The target was a WYL domain-containing protein from Pirellulaceae, and the sequence used may represent a single domain of it. Its binding site combined an arginine-rich helix with a neighbouring stretch where a short helical turn leads into a strand. The binder was a nanobody (VHH). All structures were computed rather than measured, so every effect on binding should be read as a prediction.

Target sequence: MNRIKSSQQASSRSHAISRVRQQVSKAMRDPDRWVIRITYRDADGVVTDRRVSPTRWKNDYLFRALCTGRGDHRQFDIRRIESIKLDNAADVLMHEGVIKK

Starting nanobody: EVQLQASGGGLVQPGGSLRLSCAASGITLSDFVVSWYRQAPGKQREVVATILSRHITDYQDSVEGRFTISRDMAKNTVYLQMNSLKPEDTAVYFCNAVGLFDDDEEYWGQGTQVTVSS

In silico complex, binder last:
Amino acid sequence: MNRIKSSQQASSRSHAISRVRQQVSKAMRDPDRWVIRITYRDADGVVTDRRVSPTRWKNDYLFRALCTGRGDHRQFDIRRIESIKLDNAADVLMHEGVIKK
Amino acid sequence: EVQLQASGGGLVQPGGSLRLSCAASGITLSDFVVSWYRQAPGKQREVVATILSRHITDYQDSVEGRFTISRDMAKNTVYLQMNSLKPEDTAVYFCNAVGLFDDDEEYWGQGTQVTVSS
Repeated sequence: MNRIKSSQQASSRSHAISRVRQQVSKAMRDPDRWVIRITYRDADGVVTDRRVSPTRWKNDYLFRALCTGRGDHRQFDIRRIESIKLDNAADVLMHEGVIKK
Repeated sequence: EVQLQASGGGLVQPGGSLRLSCAASGITLSDFVVSWYRQAPGKQREVVATILSRHITDYQDSVEGRFTISRDMAKNTVYLQMNSLKPEDTAVYFCNAVGLFDDDEEYWGQGTQVTVSS
């Protein structure tokens, strides 16, 4: 059994990832109030800025989300998130409703 | 050969500032979760700050607002900016790197002493 890791440093990585997971989950539990704005580094190293509405977890790292600009669902890995911020979902809806010209 | 070289410790008065550096060779720190730990005499080593990515950081409650962890990708170096230092911040500080996608890959730096005293 390979258990040589220090519990503190395994805990620090897990804790930092758990904080990202908590922000994703907060938006998932209250999608009328929150979306997340993320910068995301894909497997090819390309970084994009996205606003997404998380819908469900697939496992501890992977979640699915509705991409607000494109209307499709995509899968994201929280380990690839470079920045995360909770944005007010109502502000996104207000922008779309106000910009009707 | 992988090395994490921690430096920047010293003696400082309460309220003062220090910047610790953790320079890496043999690995690229952007693929790692980097943490600063500290250990005061007679106490267990404790995590102080962690950087998961450029903008995703976590802090022990007692240092939040006073300490800032950051990363310079060009220098392959992680920093701990310590402001408003208090005597209780006195400890040996260590940097640690754990693989972001492979948590079996782990490295420790040598300690650097921080002493905050009148």

Numbering runs sequentially along each chain, with no antibody scheme applied. In the starting model, the binder's S35, Y37 and V47 gathered around target S12. Its CDR2 loop spanned the target from helix residues H15 to V20 across to I81, E82 and S83, while CDR3 met target K5, Q9, R13, R79 and R80. In each round, a script chose edits and applied them to the best design so far, called the parent.

Round 1 compared S35T/Y59N with the parent, and predicted binding was about equivalent. Threonine kept the hydroxyl group of the binder's S35 and its hydrogen bond to target S12. Binder position 59 had no lasting contact with the target as either tyrosine or asparagine. The starting design remained the parent.

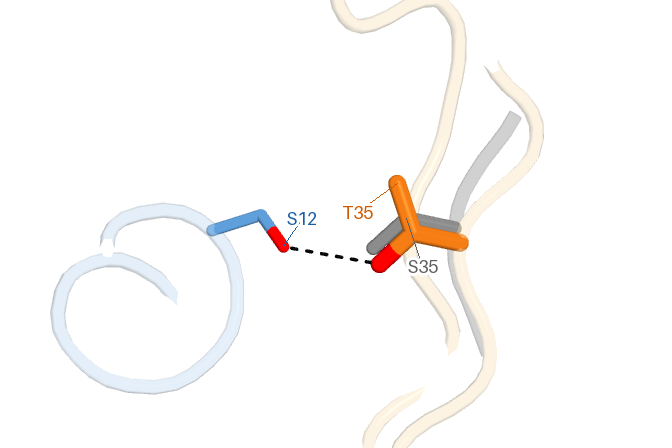
S35T beside target S12, with the old side chain in gray, the new one in orange and the target in blue. Here and below, any dashes link polar atoms that lie close in one sampled model; the description keeps to bonds found in a majority of the models.

In round 2, the R54H/G99Q/L100W variant was expected to bind far more weakly than the parent and was dropped. The binder's G99 and L100 had hydrogen-bonded to target R13 through their backbones, L100 had rested against target R79, and R54 had only grazed target E82. The variant could not be placed reliably on the target. Larger side chains may have distorted this part of CDR3.

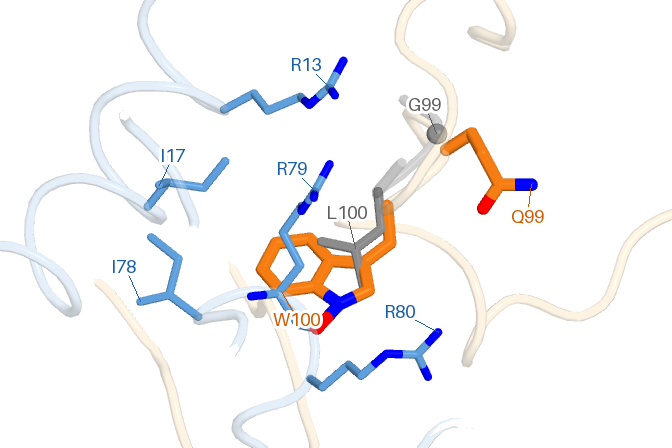
L100W and G99Q near target R13, I17 and R79.

With L52M/D58V/D103P in round 3, affinity was predicted to increase, and this variant became the parent. In CDR2, M52 kept leucine's contacts with target A16 and I17. V58 gave up a hydrogen bond to target H15 and a salt bridge to R19, and instead packed against both residues and A16. In CDR3, P103 stayed against target R13 but lost the salt bridges to it and to target K5. A few contacts elsewhere also lapsed. Nonpolar packing may have suited this helix better than exposed charge pairs, which compete with water, although no single edit could be credited.

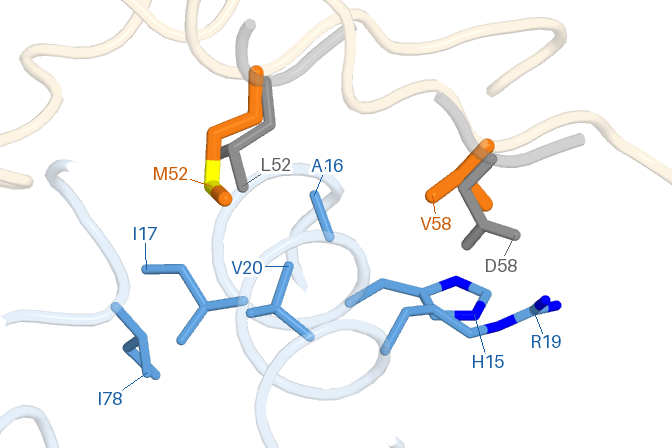
L52M and D58V against target H15, A16, I17 and R19.

With the new parent as the baseline, R54N/L100F/P103Y sharply lowered predicted affinity in round 4 and was rejected. In the parent, R54 formed a salt bridge and a backbone hydrogen bond with target E82, while L100 and P103 both met target R13. No dependable complex emerged, so the loss of the charge could not be separated from possible crowding by two aromatic rings.

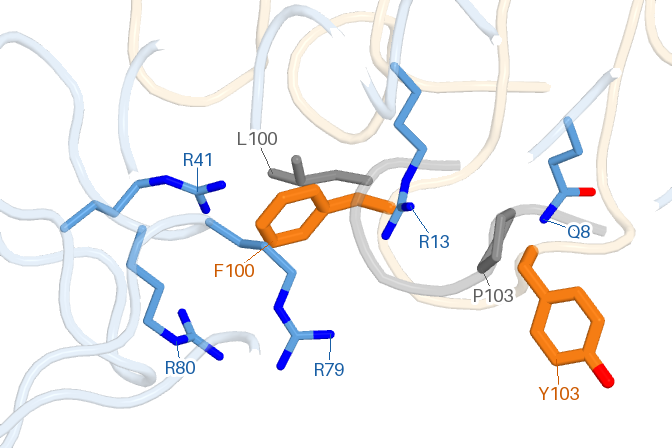
L100F and P103Y overlaid on the parent's pose, near target R13 and R79.

For S53E/G99N/L100K in round 5, modelled binding became much worse, and the parent stood. The binder's S53 had hydrogen-bonded to the backbone of target I81 and lain against E82. The new contacts were uncertain, but glutamate near target E82 and lysine near target R79 could each have met a like charge. The edit at 99 also removed a flexible glycine beside target R13.

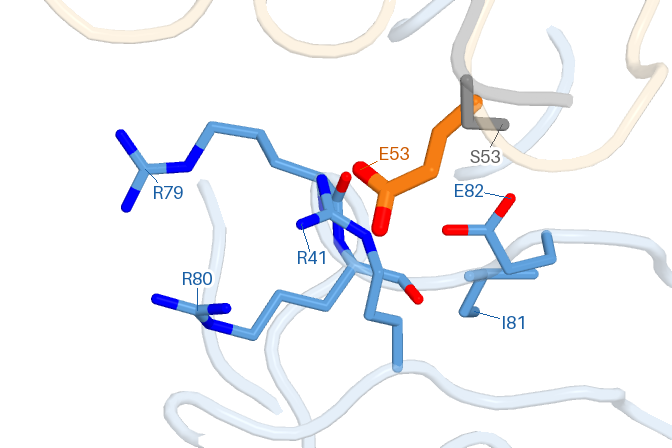
S53E overlaid on the parent's pose, near target I81 and E82.

In round 6, the computed effect of V33D/T50Y/D104S was to reduce binding greatly, and the edits were discarded. The parent's V33 packed against target R13 and its T50 against target S12, whereas D104 had no stable partner. Aspartate might have paired with the arginine, but the variant found no convincing placement. Lost nonpolar contact or the bulk of tyrosine could have been responsible.

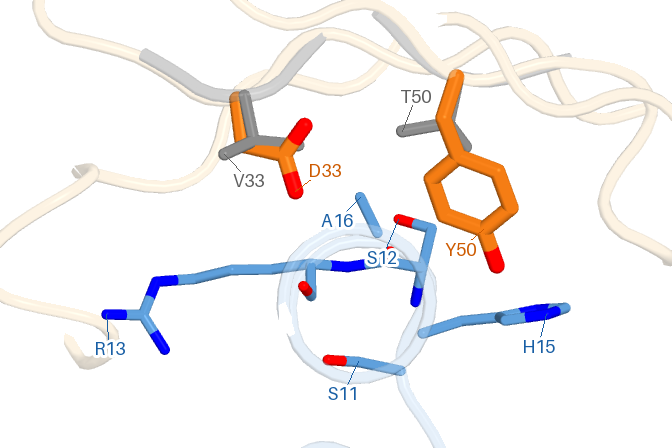
T50Y and V33D overlaid on the parent's pose, near target S12 and R13.

Round 7 set V33A/S53R/H55R against the parent, and predicted binding was far weaker. The parent, which was retained, joined H55 to target E82 by a hydrogen bond between backbones and laid it against target S83. The variant's interface was unresolved. Alanine offered target R13 less surface, and two added arginines may have been unwelcome near an already basic site.

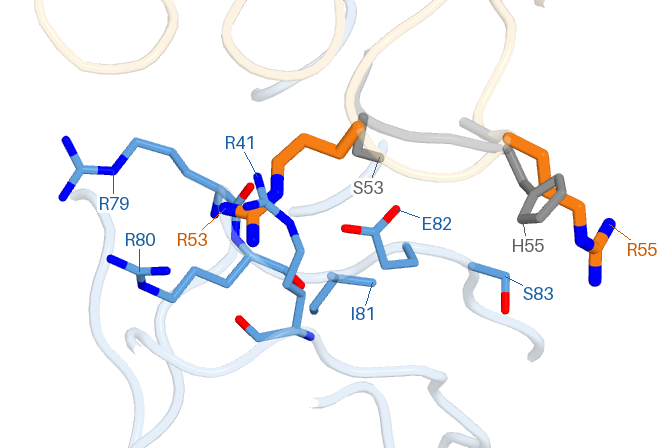
S53R and H55R overlaid on the parent's pose, near target R80, E82 and S83.

The H55K/I56H/L100E variant of round 8 was expected to bind much less tightly and was set aside. The binder's I56 had bridged the two parts of the site, touching target V20, E82 and S83 next to the backbone link made by binder H55. Polar histidine may have filled that space poorly, though no trustworthy model confirmed this. Any attraction between E100 and the target's arginines was apparently insufficient.

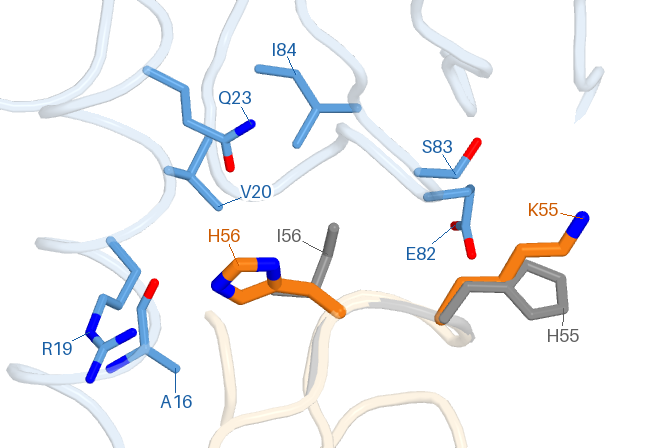
I56H and H55K overlaid on the parent's pose, near target V20, E82 and S83.

With G99D/F101Y in round 9, affinity was predicted to fall steeply, leaving the parent in place. Its F101 lay against target R79 and R80, and its G99 backbone bonded to target R13. The variant had no well-defined binding geometry. Aspartate may have disfavoured a backbone shape open to glycine, or the tyrosine hydroxyl may have fitted badly.

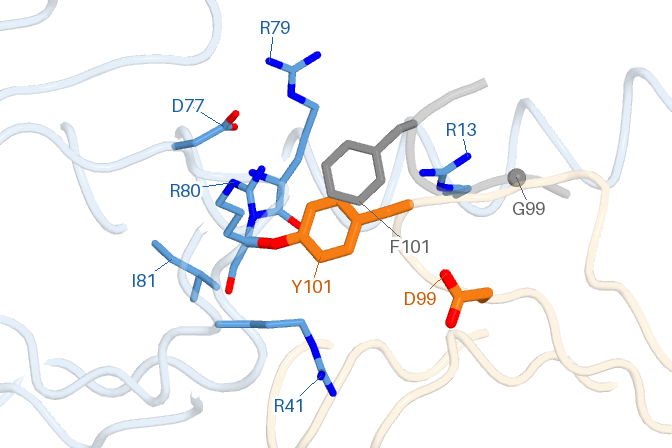
F101Y and G99D near target R13, R79 and R80.

Relative to the same parent, M52I/S53N/F101Y greatly lowered computed affinity in round 10 and was not kept. The edits affected packing on target A16 and I17, the hydrogen bond to target I81, and the ring against target R79 and R80. New contacts could not be assigned. Isoleucine, branched close to the backbone, may have followed the helix less readily than methionine.

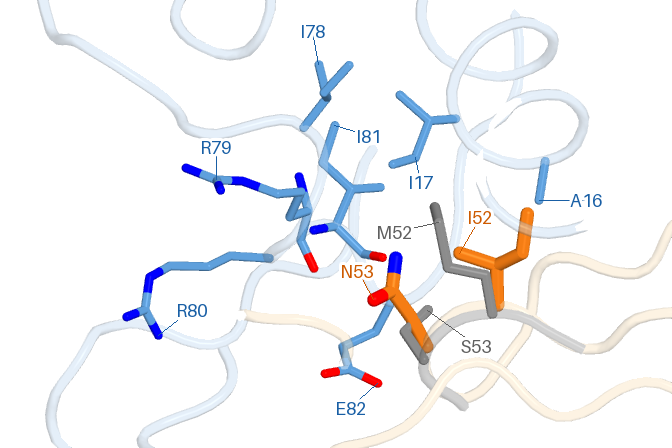
S53N and M52I overlaid on the parent's pose, near target A16, I17 and I81.

As for S35A/S53T/P103L in round 11, predicted binding worsened greatly, and the parent was unchanged. Alanine removed the hydroxyl that had bonded to target S12, threonine added a methyl group near target I81, and leucine replaced the rigid proline against target R13. Any of these could have mattered, and the modelled complex was too uncertain to distinguish them.

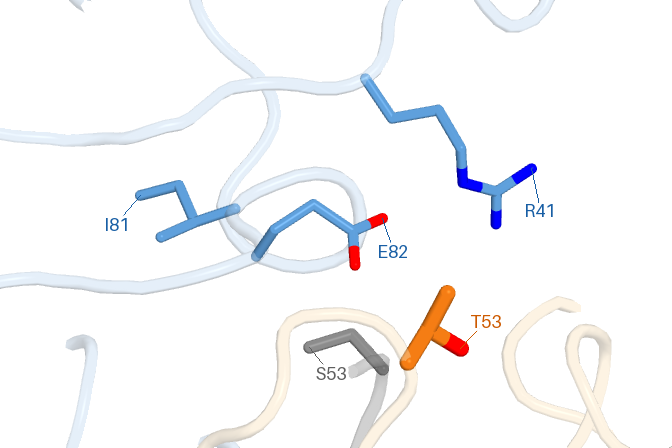
S53T overlaid on the parent's pose, near target R41, I81 and E82.

What V33I/S53E/F101Y did in round 12 was to reduce modelled binding severely, so it too was dropped. Each edit enlarged a side chain already in contact, at target R13, E82 and the R79/R80 pair respectively. The variant had no reliable orientation, and crowding or repulsion from target E82 remained possible explanations.

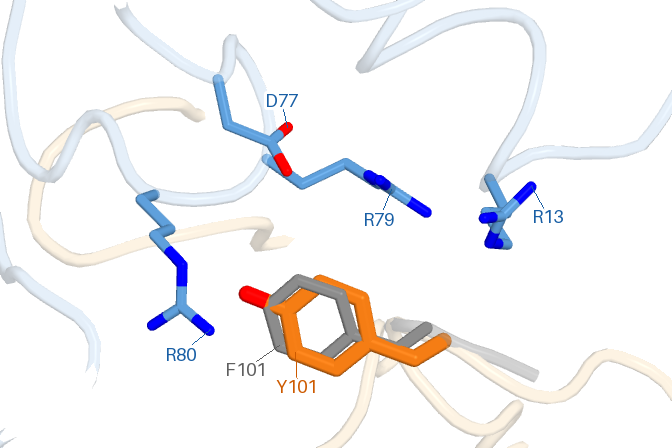
F101Y overlaid on the parent's pose, near target D77, R79 and R80.

Round 13 compared S53Q/G99Q/F101Y with the parent, and predicted binding was again far weaker. Glutamines replaced two small binder residues that had hydrogen-bonded to target I81 and R13, and no credible complex resulted. The parent was kept. Every variant carrying F101Y had fared badly, but always alongside an edit at 53 or 99, so the tyrosine's own cost was unknown.

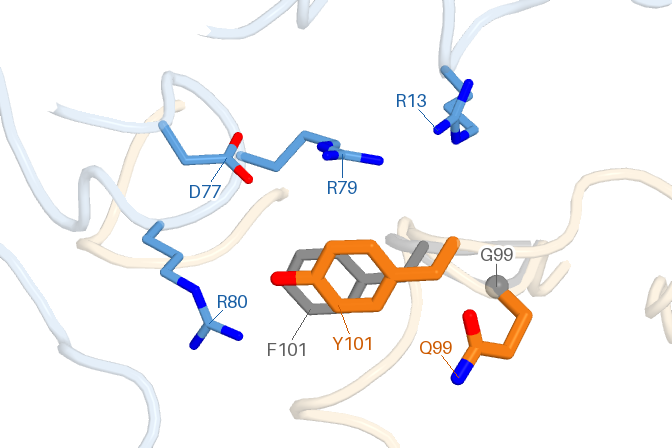
F101Y and G99Q overlaid on the parent's pose, near target R13, R79 and R80.

In round 14, the T50V/R54N/D104N variant was expected to bind more tightly and became the parent. V50 touched target S12 as threonine had, with a methyl group in place of the hydroxyl. N54 lost arginine's contacts with target E82, and position 104 still had no steady partner. The binder also shifted: M52 reached target R79, I56 regained target I81, and S53 moved its hydrogen bond from the backbone of target I81 to that of E82, while binder H55 lost its backbone link. The gain may have come from this repacking or from a less polar position 50.

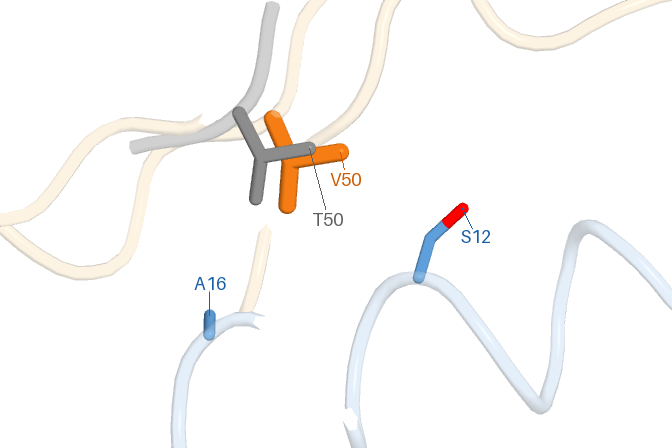
T50V beside target S12 and A16.

With S30D/L100Q in round 15, affinity was predicted to drop sharply, and the edits were rejected. In the new parent, the backbone of S30 in CDR1 bonded to target R41, and L100 still engaged target R13 and R79. Backbone bonds can in principle survive a change of side chain, so losing leucine's nonpolar packing was one plausible cause, although the variant's contacts could not be established.

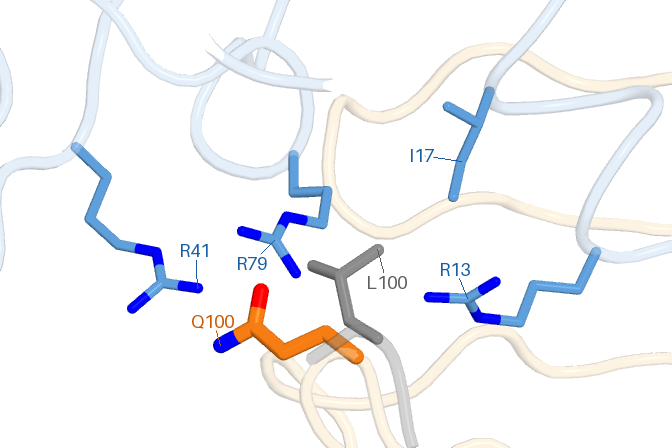
L100Q overlaid on the parent's pose, near target R13, I17 and R79.

Taking the parent as the baseline, M52L/V58D/N104D greatly lowered predicted affinity in round 16 and was discarded. The parent's M52 had touched target A16, I17 and R79, and its V58 target A16 and R19. All three edits restored starting residues, yet no clear binding mode remained. This agreed with a preference for methionine and valine along the helix, and suggested that the original residues depended on their earlier surroundings.

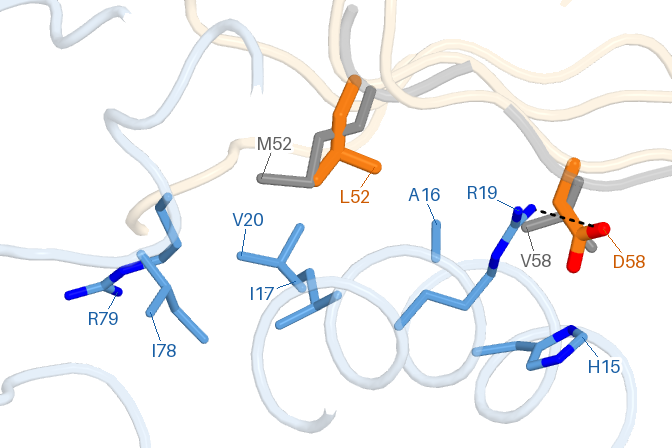
M52L and V58D near target A16, I17, R19 and R79.

For D31E/S35T/L100F in round 17, computed binding became far worse, and the parent stayed. The binder's D31 had formed a salt bridge with target R41, while S35 only brushed target S12. Since S35T had been tolerated in round 1, the longer acid at 31 or the ring at 100, near target R79, seemed likelier causes. The variant's placement was too doubtful to tell.

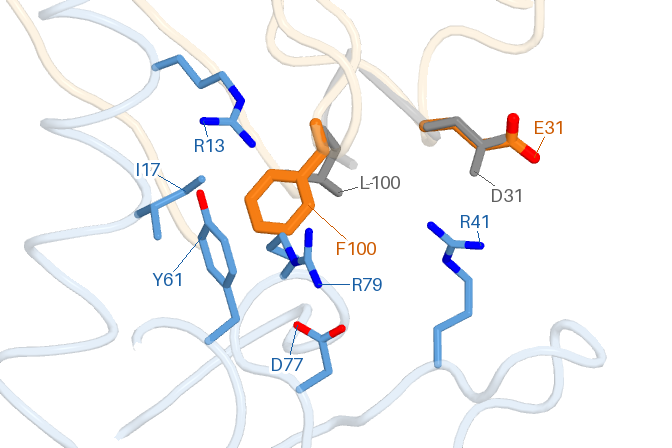
L100F and D31E overlaid on the parent's pose, near target R13, R41 and R79.

In round 18, the predicted effect of S30D/V58A/F101H was a large reduction in binding, and nothing was carried forward. Alanine offered less surface than valine to target A16 and R19, and histidine presented a smaller, more polar ring to target R79 and R80. Without a settled complex, lost packing was only an inference, and S30D near target R41 could also have contributed.

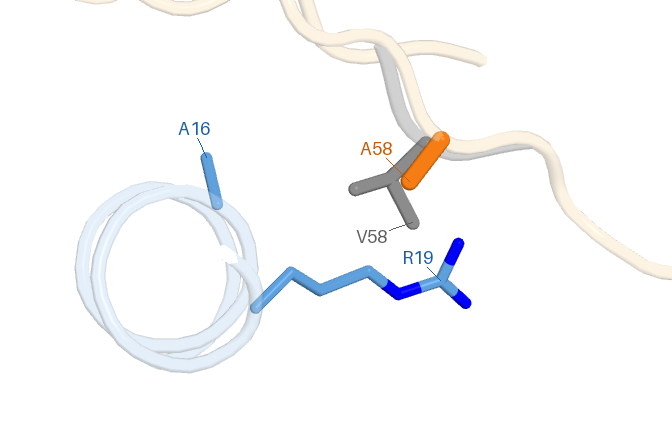
V58A overlaid on the parent's pose, near target A16 and R19.

Round 19 set S53G/N54R against the parent, and predicted binding was stronger, so both edits were kept. G53 lost serine's hydrogen bond and only skimmed target I81 and E82. The restored R54, however, lay against target E82 and formed backbone hydrogen bonds with it. As the binder shifted, H55 recovered its own backbone link to that residue, while M52 left target R79 and V58 left target A16. Glycine may have freed CDR2 to align with the target strand, although its effect was not separated from arginine's.

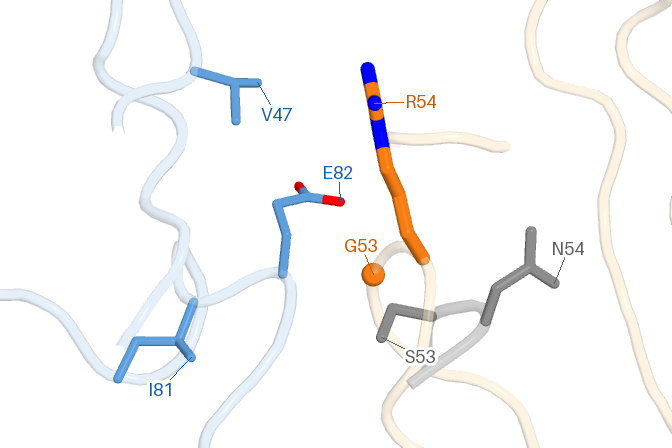
S53G and N54R beside target V47, I81 and E82.

The round 19 design was the best overall. It differed from the start by T50V/L52M/S53G/D58V/D103P/D104N, was predicted to bind far better, and had a confidently modelled interface.

Final nanobody: EVQLQASGGGLVQPGGSLRLSCAASGITLSDFVVSWYRQAPGKQREVVAVIMGRHITVYQDSVEGRFTISRDMAKNTVYLQMNSLKPEDTAVYFCNAVGLFDPNEEYWGQGTQVTVSS

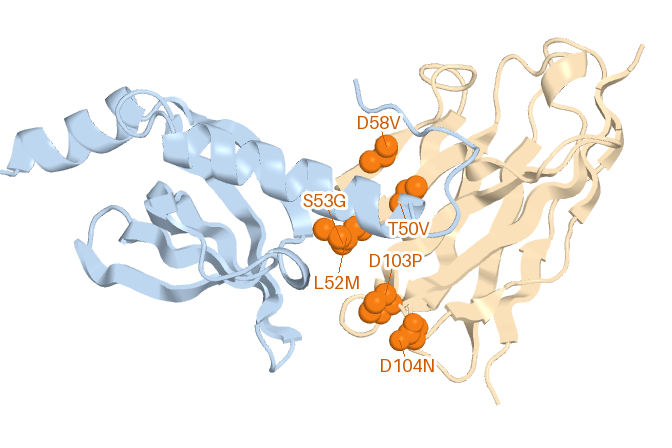
The final complex, with the target in pale blue, the binder in pale orange and side chains that differ from the start as orange spheres.

Taken together, the predictions favored a binder that covered the target helix with modest nonpolar side chains: V50 at target S12, M52 at A16 and I17, V58 at R19, and V33, V98 and P103 around R13. The binder's S35 and Y37 supplied hydroxyls to target S12. At the target strand, the favored arrangement was a flexible G53, backbone bonds from R54 and H55 to target E82, and a hydrophobic I56 reaching back to target V20. In CDR3, G99 and L100 held target R13 through their backbones, with L100 against target R79 and F101 against both R79 and R80. In CDR1, S30 and the acidic D31 engaged target R41.

The predictions disfavored variants with residues larger than serine at binder position 53, or with replacements for V33, G99, L100 or F101, although these edits always came with others. Despite the site's many arginines, no variant that added an acidic residue improved predicted binding, and close packing with backbone hydrogen bonds appeared to serve this target better.